Side-chain swaps in a minibinder for a mycobacterial YbjN protein

The starting design was a helical minibinder of 67 residues, modelled against a YbjN domain-containing protein from Mycobacterium parmense. All structures and effects here were computed rather than measured, by predicting each complex and comparing the interfaces.

Target sequence: MCAGLIERYMSTCGLRYVRGEHEGEYFGVASVRARRLHVHLELSASFGDVLIMHVTPACTFPVADRARLARFADAWNRQDHHVTAIVHDCSDARRIGICARRSGWIRDDLSLEEFASAADSTVADAIDLFAELISIIEIPSAAHPLLRDAG

Starting design: MSKFQRNLKKLKKQIKALIELYGEDLEEESEVLEKVSTLEEIIEIVKKVGGFYFDLVLKRFIEENVN

Backbone model:
Amino acid sequence: MCAGLIERYMSTCGLRYVRGEHEGEYFGVASVRARRLHVHLELSASFGDVLIMHVTPACTFPVADRARLARFADAWNRQDHHVTAIVHDCSDARRIGICARRSGWIRDDLSLEEFASAADSTVADAIDLFAELISIIEIPSAAHPLLRDAG
Amino acid sequence: MSKFQRNLKKLKKQIKALIELYGEDLEEESEVLEKVSTLEEIIEIVKKVGGFYFDLVLKRFIEENVN
Repeated sequence: MCAGLIERYMSTCGLRYVRGEHEGEYFGVASVRARRLHVHLELSASFGDVLIMHVTPACTFPVADRARLARFADAWNRQDHHVTAIVHDCSDARRIGICARRSGWIRDDLSLEEFASAADSTVADAIDLFAELISIIEIPSAAHPLLRDAG
Repeated sequence: MSKFQRNLKKLKKQIKALIELYGEDLEEESEVLEKVSTLEEIIEIVKKVGGFYFDLVLKRFIEENVN
């Protein structure tokens, strides 16, 4: 089962993490390119060999930005990128969010090094997504920056 | 304690763990969370802290325990 591989990855990289309520689900903090990003990793409950990874920025947006975020996400997703930009509703109906998602099949014999490479690449691609988003949406916030420094 | 109340307690633990993992500026919300006892109160905390993972966990709980 690949759940042990996720834990080994998180532990080996010194990442802070917590287990989710579902087996094979983990929430963590990744550090790539001197940026700290919030991550979620989950093995599909149906098959157990499909990994779904979400990477999120540190903040959400006013719901008035929905159309702009949707246009940005559509443009990003039409290009050949490894992560998909997902615009999503929030519990606070006045807010809207965006995250980076990657999903894919995991071989039974995937090594820790192969897994770590794929996971780190996903975070790096999410950084690219959010950096491009920052250039379009000017929402600097000292309390909730879109991209945080790792330190 | 009912099944719903046991699951609500688990939800509180999960939300608190996420606050501690992700939230450098959420100490007040963590303290308030320990004191609340209803789903409606937890929803208000989730709205205030915000974020994809809090919404995911809350939405999942509602689908499994309310709907």

The binder sat on the target's strands mainly through helices 1 and 4. On helix 1, L21 lay across target residues R16 to V18 and F27 to V29, while binder Q14 and Y22 hydrogen-bonded to the target's backbone. On helix 4, F52 rested against target H54, T56, H88 and C99, and its neighbor Y53 covered a patch around target H38. Further along, binder D55 held target S91, and binder R60 formed a salt bridge with target E25.

Each step applied one or more swaps to the parent sequence, meaning the best design up to that point. Swaps always refer to binder residues.

1. Taken together, L21F, K47E and E64K appeared to disfavor predicted binding strongly. L21 had fitted closely against the target's strands, K47 had touched target S91, and E64 had hydrogen-bonded to target H22. The variant could not be placed reliably, so its contacts were unknown. A phenylalanine may have been too bulky for the leucine's site, but the charge reversals could also have contributed.

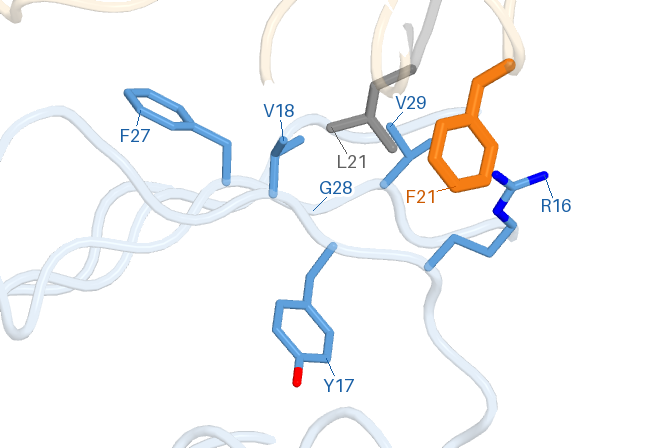
L21F beside target R16, Y17, V18, F27, G28 and V29, with the old side chain in gray, the new one in orange and target residues in blue. Throughout, dashed lines are the polar contacts of just the one model drawn; the text goes by what most predictions agree on, which may be fewer bonds.

2. D55N: a worse binder, by prediction. Like the aspartate, the asparagine lay against target C90 and S91 and hydrogen-bonded to the serine's backbone and side chain, so the contacts did not explain the loss. One possibility is that a charged carboxylate accepted those bonds more strongly than a neutral amide.

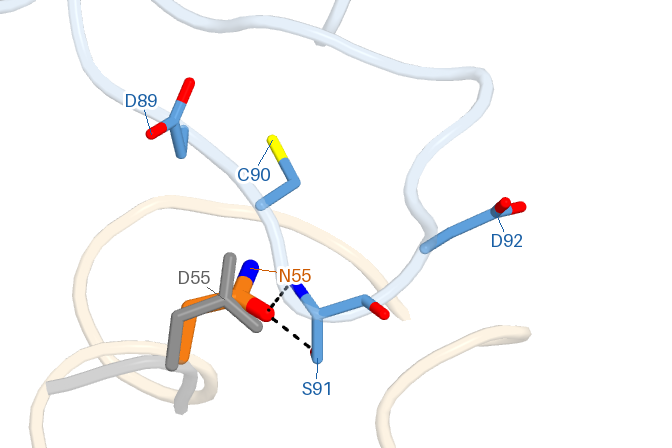
D55N next to target D89, C90, S91 and D92.

3. L18P, K47N and D55I, all within the binding region, heavily disfavored modelled binding, and no dependable complex emerged. In the parent sequence, L18 had leaned on target F27, while K47 and D55 had met target S91. Proline tends to break a helix, and isoleucine has no side-chain group for hydrogen bonding. Either could plausibly have done harm, though this step did not separate them.

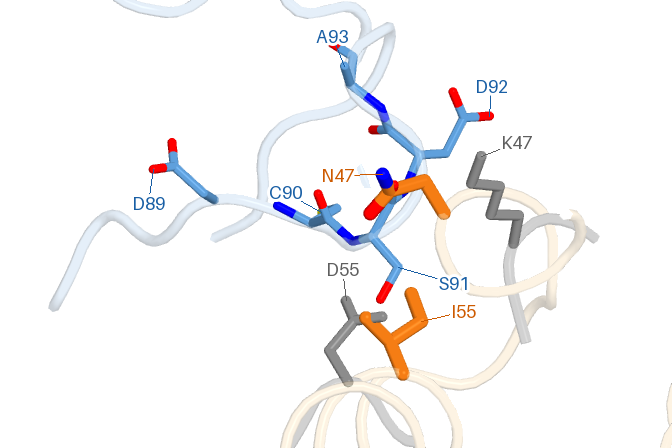
D55I and K47N near target D89 through A93, with the variant laid onto the earlier design's pose.

4. E24Y, applied to this binder, yielded what was predicted to be a looser complex. The loop glutamate had formed a salt bridge with target R36, whereas the tyrosine only grazed target R148. The ring apparently offered too little in exchange for that charge pair. The starting design remained the parent sequence.

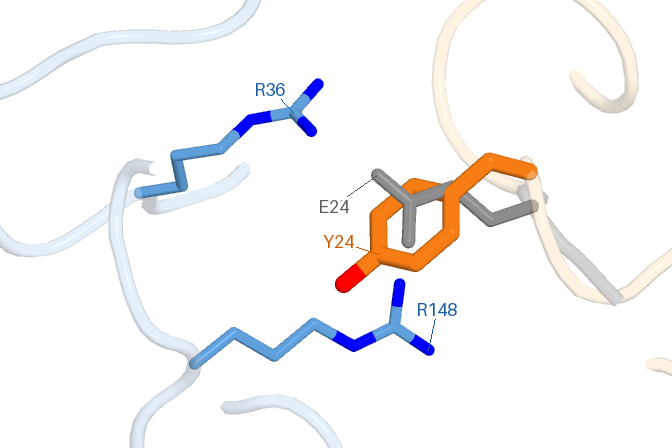
E24Y with target R36 and R148.

5. Relative to the parent sequence, Y53E made the predicted interaction stronger, and it was carried forward. The tyrosine on helix 4 had covered target F27, H38, V39, H40 and T56 and bonded to the backbone of target H38 and H54. Glutamate still touched F27 and H38 and hydrogen-bonded to the H38 side chain. Elsewhere, binder L56 reached target F27, while binder Y22 lost its hold on target F27 and G28. A smaller, acidic residue may have suited this histidine-rich patch better, even though it covered less of it.

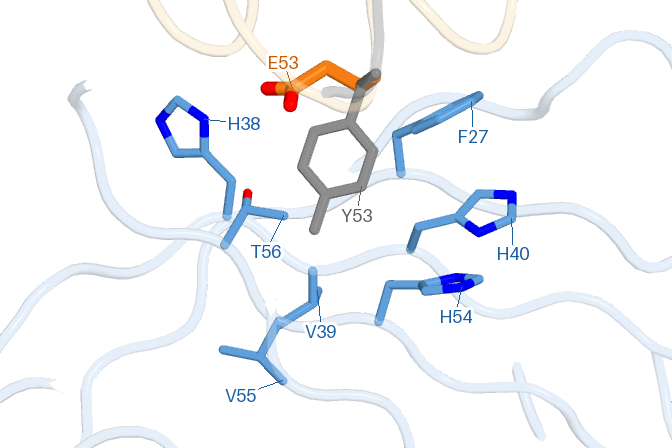
Y53E among target F27, H38, V39, H40, H54, V55 and T56.

6. As a group, L11I, R60A and E64R appeared to disfavor binding in the model. Alanine removed R60's salt bridges with target E25 and E42 and its contact with target H22. R64 replaced a like-charge encounter with a salt bridge to target E21, which I11 just brushed, and binder E53 gained a hydrogen bond to target T56. Losing R60 probably outweighed these gains.

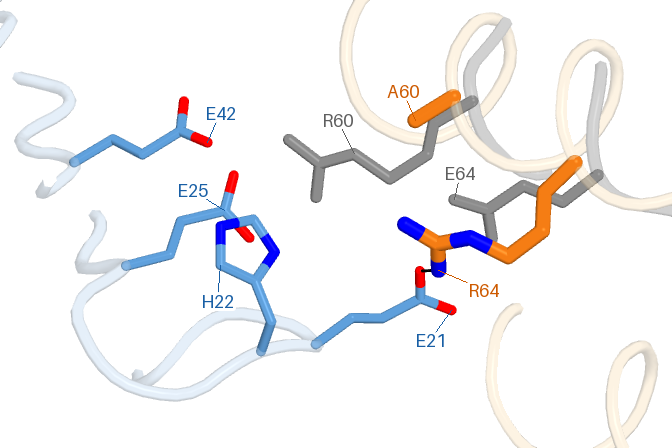
R60A and E64R with target E21, H22, E25 and E42.

7. L21Q, Y22M and K47N: a far worse binder in the prediction, with no trustworthy placement on the target. L21 had spanned the strands, Y22 had rested on target V29 and H38, and K47 had met target S91 and D92. Putting polar glutamine on a largely hydrophobic patch was a likely cause, although the other swaps could not be cleared.

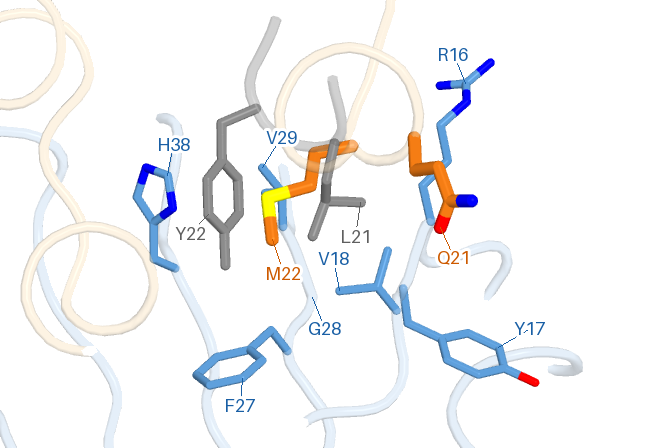
L21Q and Y22M against target R16 to V18, F27 to V29 and H38.

8. N7D, in helix 1, had an essentially neutral influence on computed binding. Neither asparagine nor aspartate made lasting contact with the target, which probably explained why the added charge mattered so little. The swap was not kept.

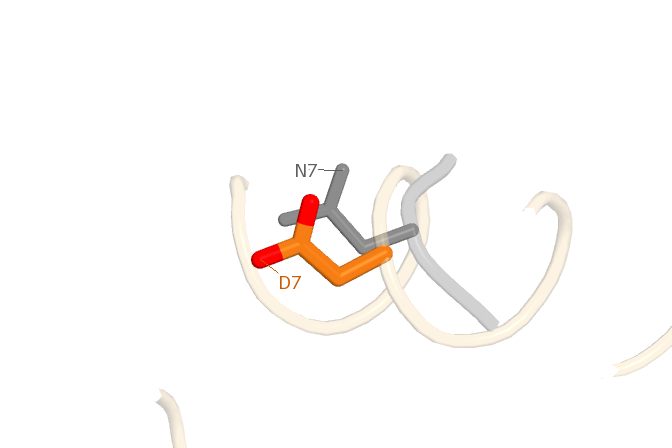
N7D, with no target residue close enough to be drawn.

9. Applying L11D, F52L and R60Q yielded a binder expected to be much looser. L11 had made no regular target contact, but F52 had nestled against target H54, T56, H88 and C99, and R60 had paired with target glutamates. The variant's position was too uncertain to read. Losing the ring and the positive charge may have weakened the interface, while aspartate at position 11 may have unsettled the binder's own fold.

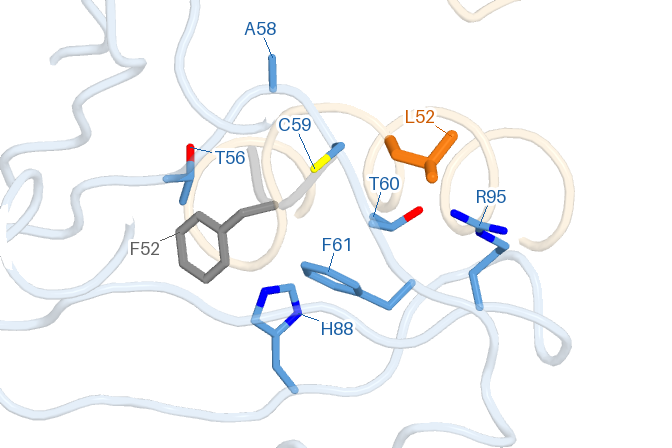
F52L near target T56, A58, T60 and H88, with the variant superimposed on the earlier design's pose.

10. Compared with the parent sequence, L18V, D55S and L58I made the modelled interaction far weaker. V18 still met target F27, and position 58 still only skimmed target S91. S55 kept the bond to that residue's backbone but lost the bond to its side chain and the packing against target C90 and S91. Binder L56 also slipped off target F27, while binder Q14 gained contact with target E21. The reduced grip at position 55 was a reasonable suspect, given step 2.

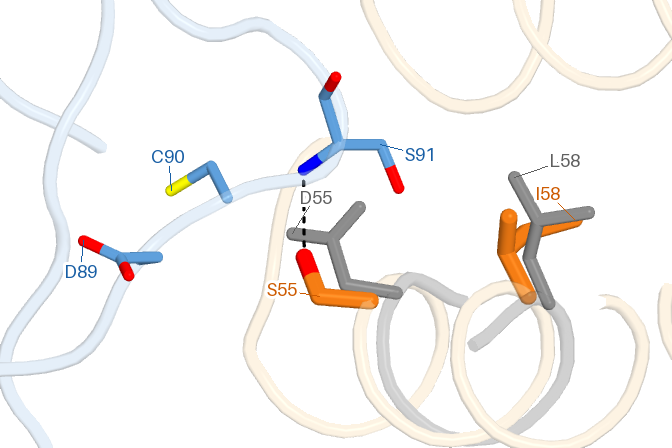
D55S and L58I beside target D89, C90 and S91.

11. Taken on its own, E20K appeared to be binding-neutral in the prediction and was not adopted. Glutamate and lysine alike made only glancing contact with target R16, so this helix 1 side chain was presumably too peripheral for its charge to count.

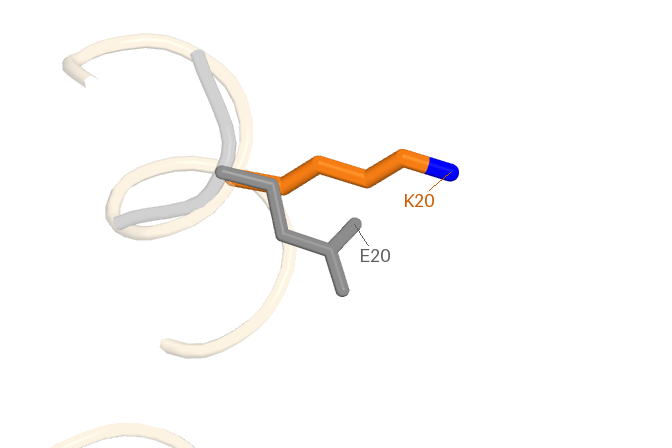
E20K, with no target residue near enough to be shown.

12. D25A: no appreciable change in predicted binding. The loop aspartate's salt bridge with target R148 gave way to simple packing of alanine against the same arginine. Salt bridges exposed to water are often worth little, and the new contact may have made up the difference. The parent sequence kept D25.

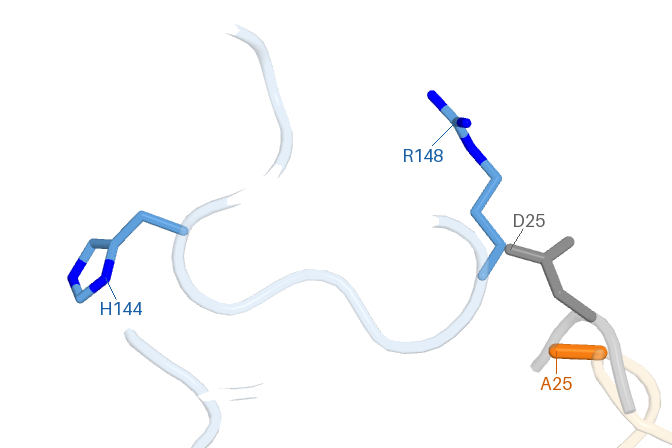
D25A with target H144 and R148.

13. L11F, E24K and L56T, spread across the binder, disfavored computed binding. Positions 11 and 24 had no persistent target contact in either this parent or the variant. L56, however, had lain against target F27 and H40, and threonine held neither. Binder V57 also lost target F27, and binder F52 lost target C99. The shorter, more polar side chain at 56 seemed the likeliest cause.

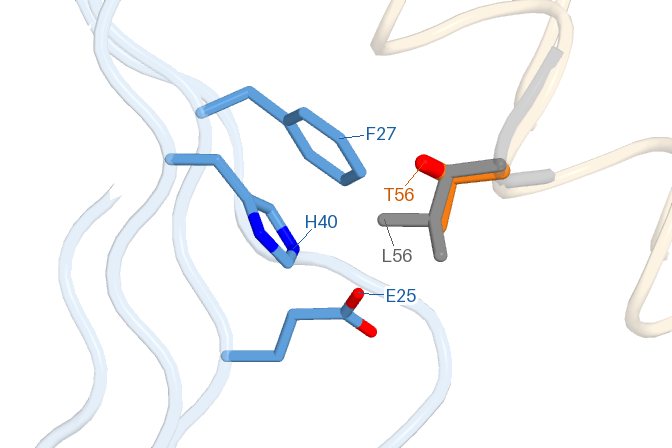
L56T near target E25, F27 and H40.

14. F52M, L56F and L58Y, applied to helix 4, yielded a looser binder in the model. Methionine reached the same target residues as F52, and Y58 stayed at the fringe of target S91. F56 retained target H40 but not F27, and binder R60 lost its salt bridge to target E42. Alongside step 13, this suggested that leucine fitted position 56 particularly well, though neither step isolated it.

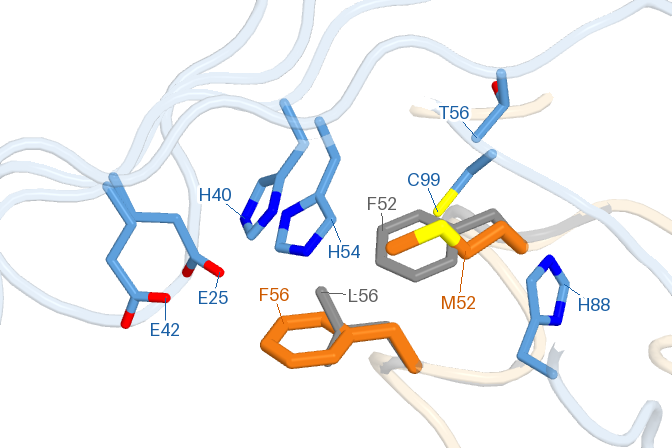
F52M and L56F among target E25, H40, E42, H54, T56, H88 and C99.

15. Relative to the parent sequence, Y22F, G51Q and F52Y strengthened the predicted interaction, and all were carried forward. F22 preserved the contacts with target V29 and H38. Q51 gave a previously unengaged loop position a hydrogen bond to target H38. Y52 left target C99 but stayed against H54, T56 and H88, adding a hydrogen bond to H54. Binder E53 switched its hydrogen bond from target H38 to T56. This richer polar network may have outweighed the loss of contacts from binder Q14 to target G20 and binder R60 to target E42, but no single swap could be credited.

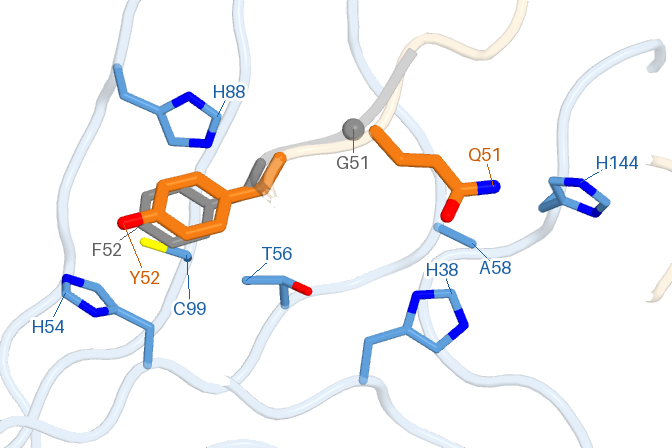
F52Y and G51Q with target H38, H54, T56, A58, H88, C99 and H144.

16. By itself, A17G appeared to leave modelled binding about the same, and it was not retained. Both residues sat on helix 1 at the edge of contact with target V18. Binder Q14 lost its hydrogen bond to the backbone of target R19, seemingly at little cost.

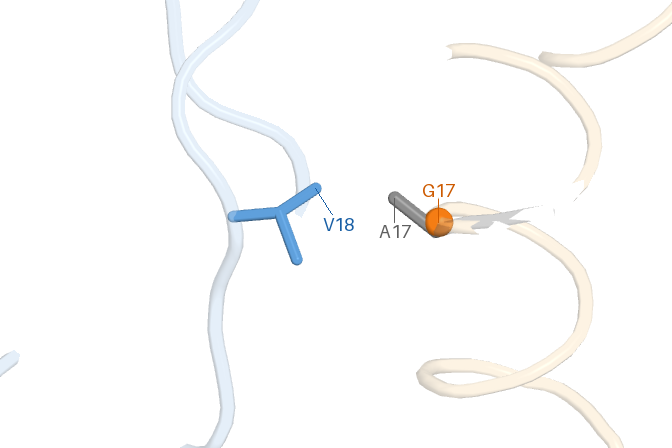
A17G beside target V18.

The best design overall came from step 15 and carried Y22F, G51Q, F52Y and Y53E. It was predicted to bind far better than the starting design, with a confidently modelled interface.

Final design: MSKFQRNLKKLKKQIKALIELFGEDLEEESEVLEKVSTLEEIIEIVKKVGQYEFDLVLKRFIEENVN

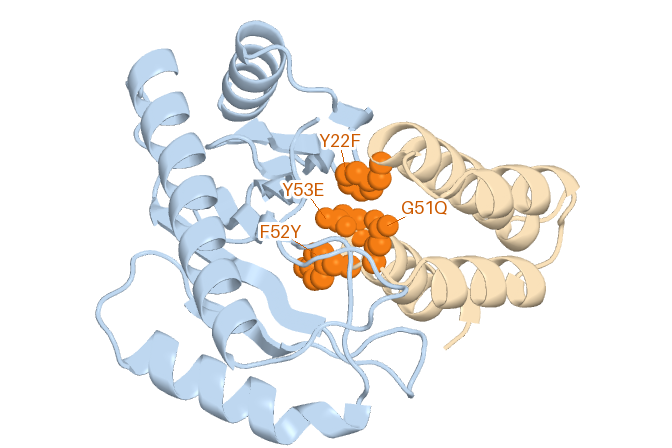
The whole final complex, with the target in pale blue, the binder in pale orange and the side chains that differ from the start as orange spheres.

For this target, the predictions favored hydrophobic cover over the strand surface around V18, F27 and V29, supplied by binder L18, L21, F22, L56 and V57. Beside it, target H38, H54 and T56 appeared to suit hydrogen-bonding partners: glutamate at binder position 53, which helped on its own, and glutamine at 51 with tyrosine at 52, which arrived together with F22. Aspartate was preferred at binder position 55, facing target S91, and the best design kept binder R60 opposite target E25 and binder E24 opposite target R36 and R148.

The clearest things to avoid, by prediction, were neutralizing binder D55 and trading binder E24 for tyrosine. Combined swaps also argued, less directly, against proline in helix 1, changing the size or polarity of binder L21 or L56, and removing the positive charge at 60. Binder positions 7, 17, 20 and 25 each tolerated the one swap tried, which made them the likeliest places to vary without a cost in predicted binding.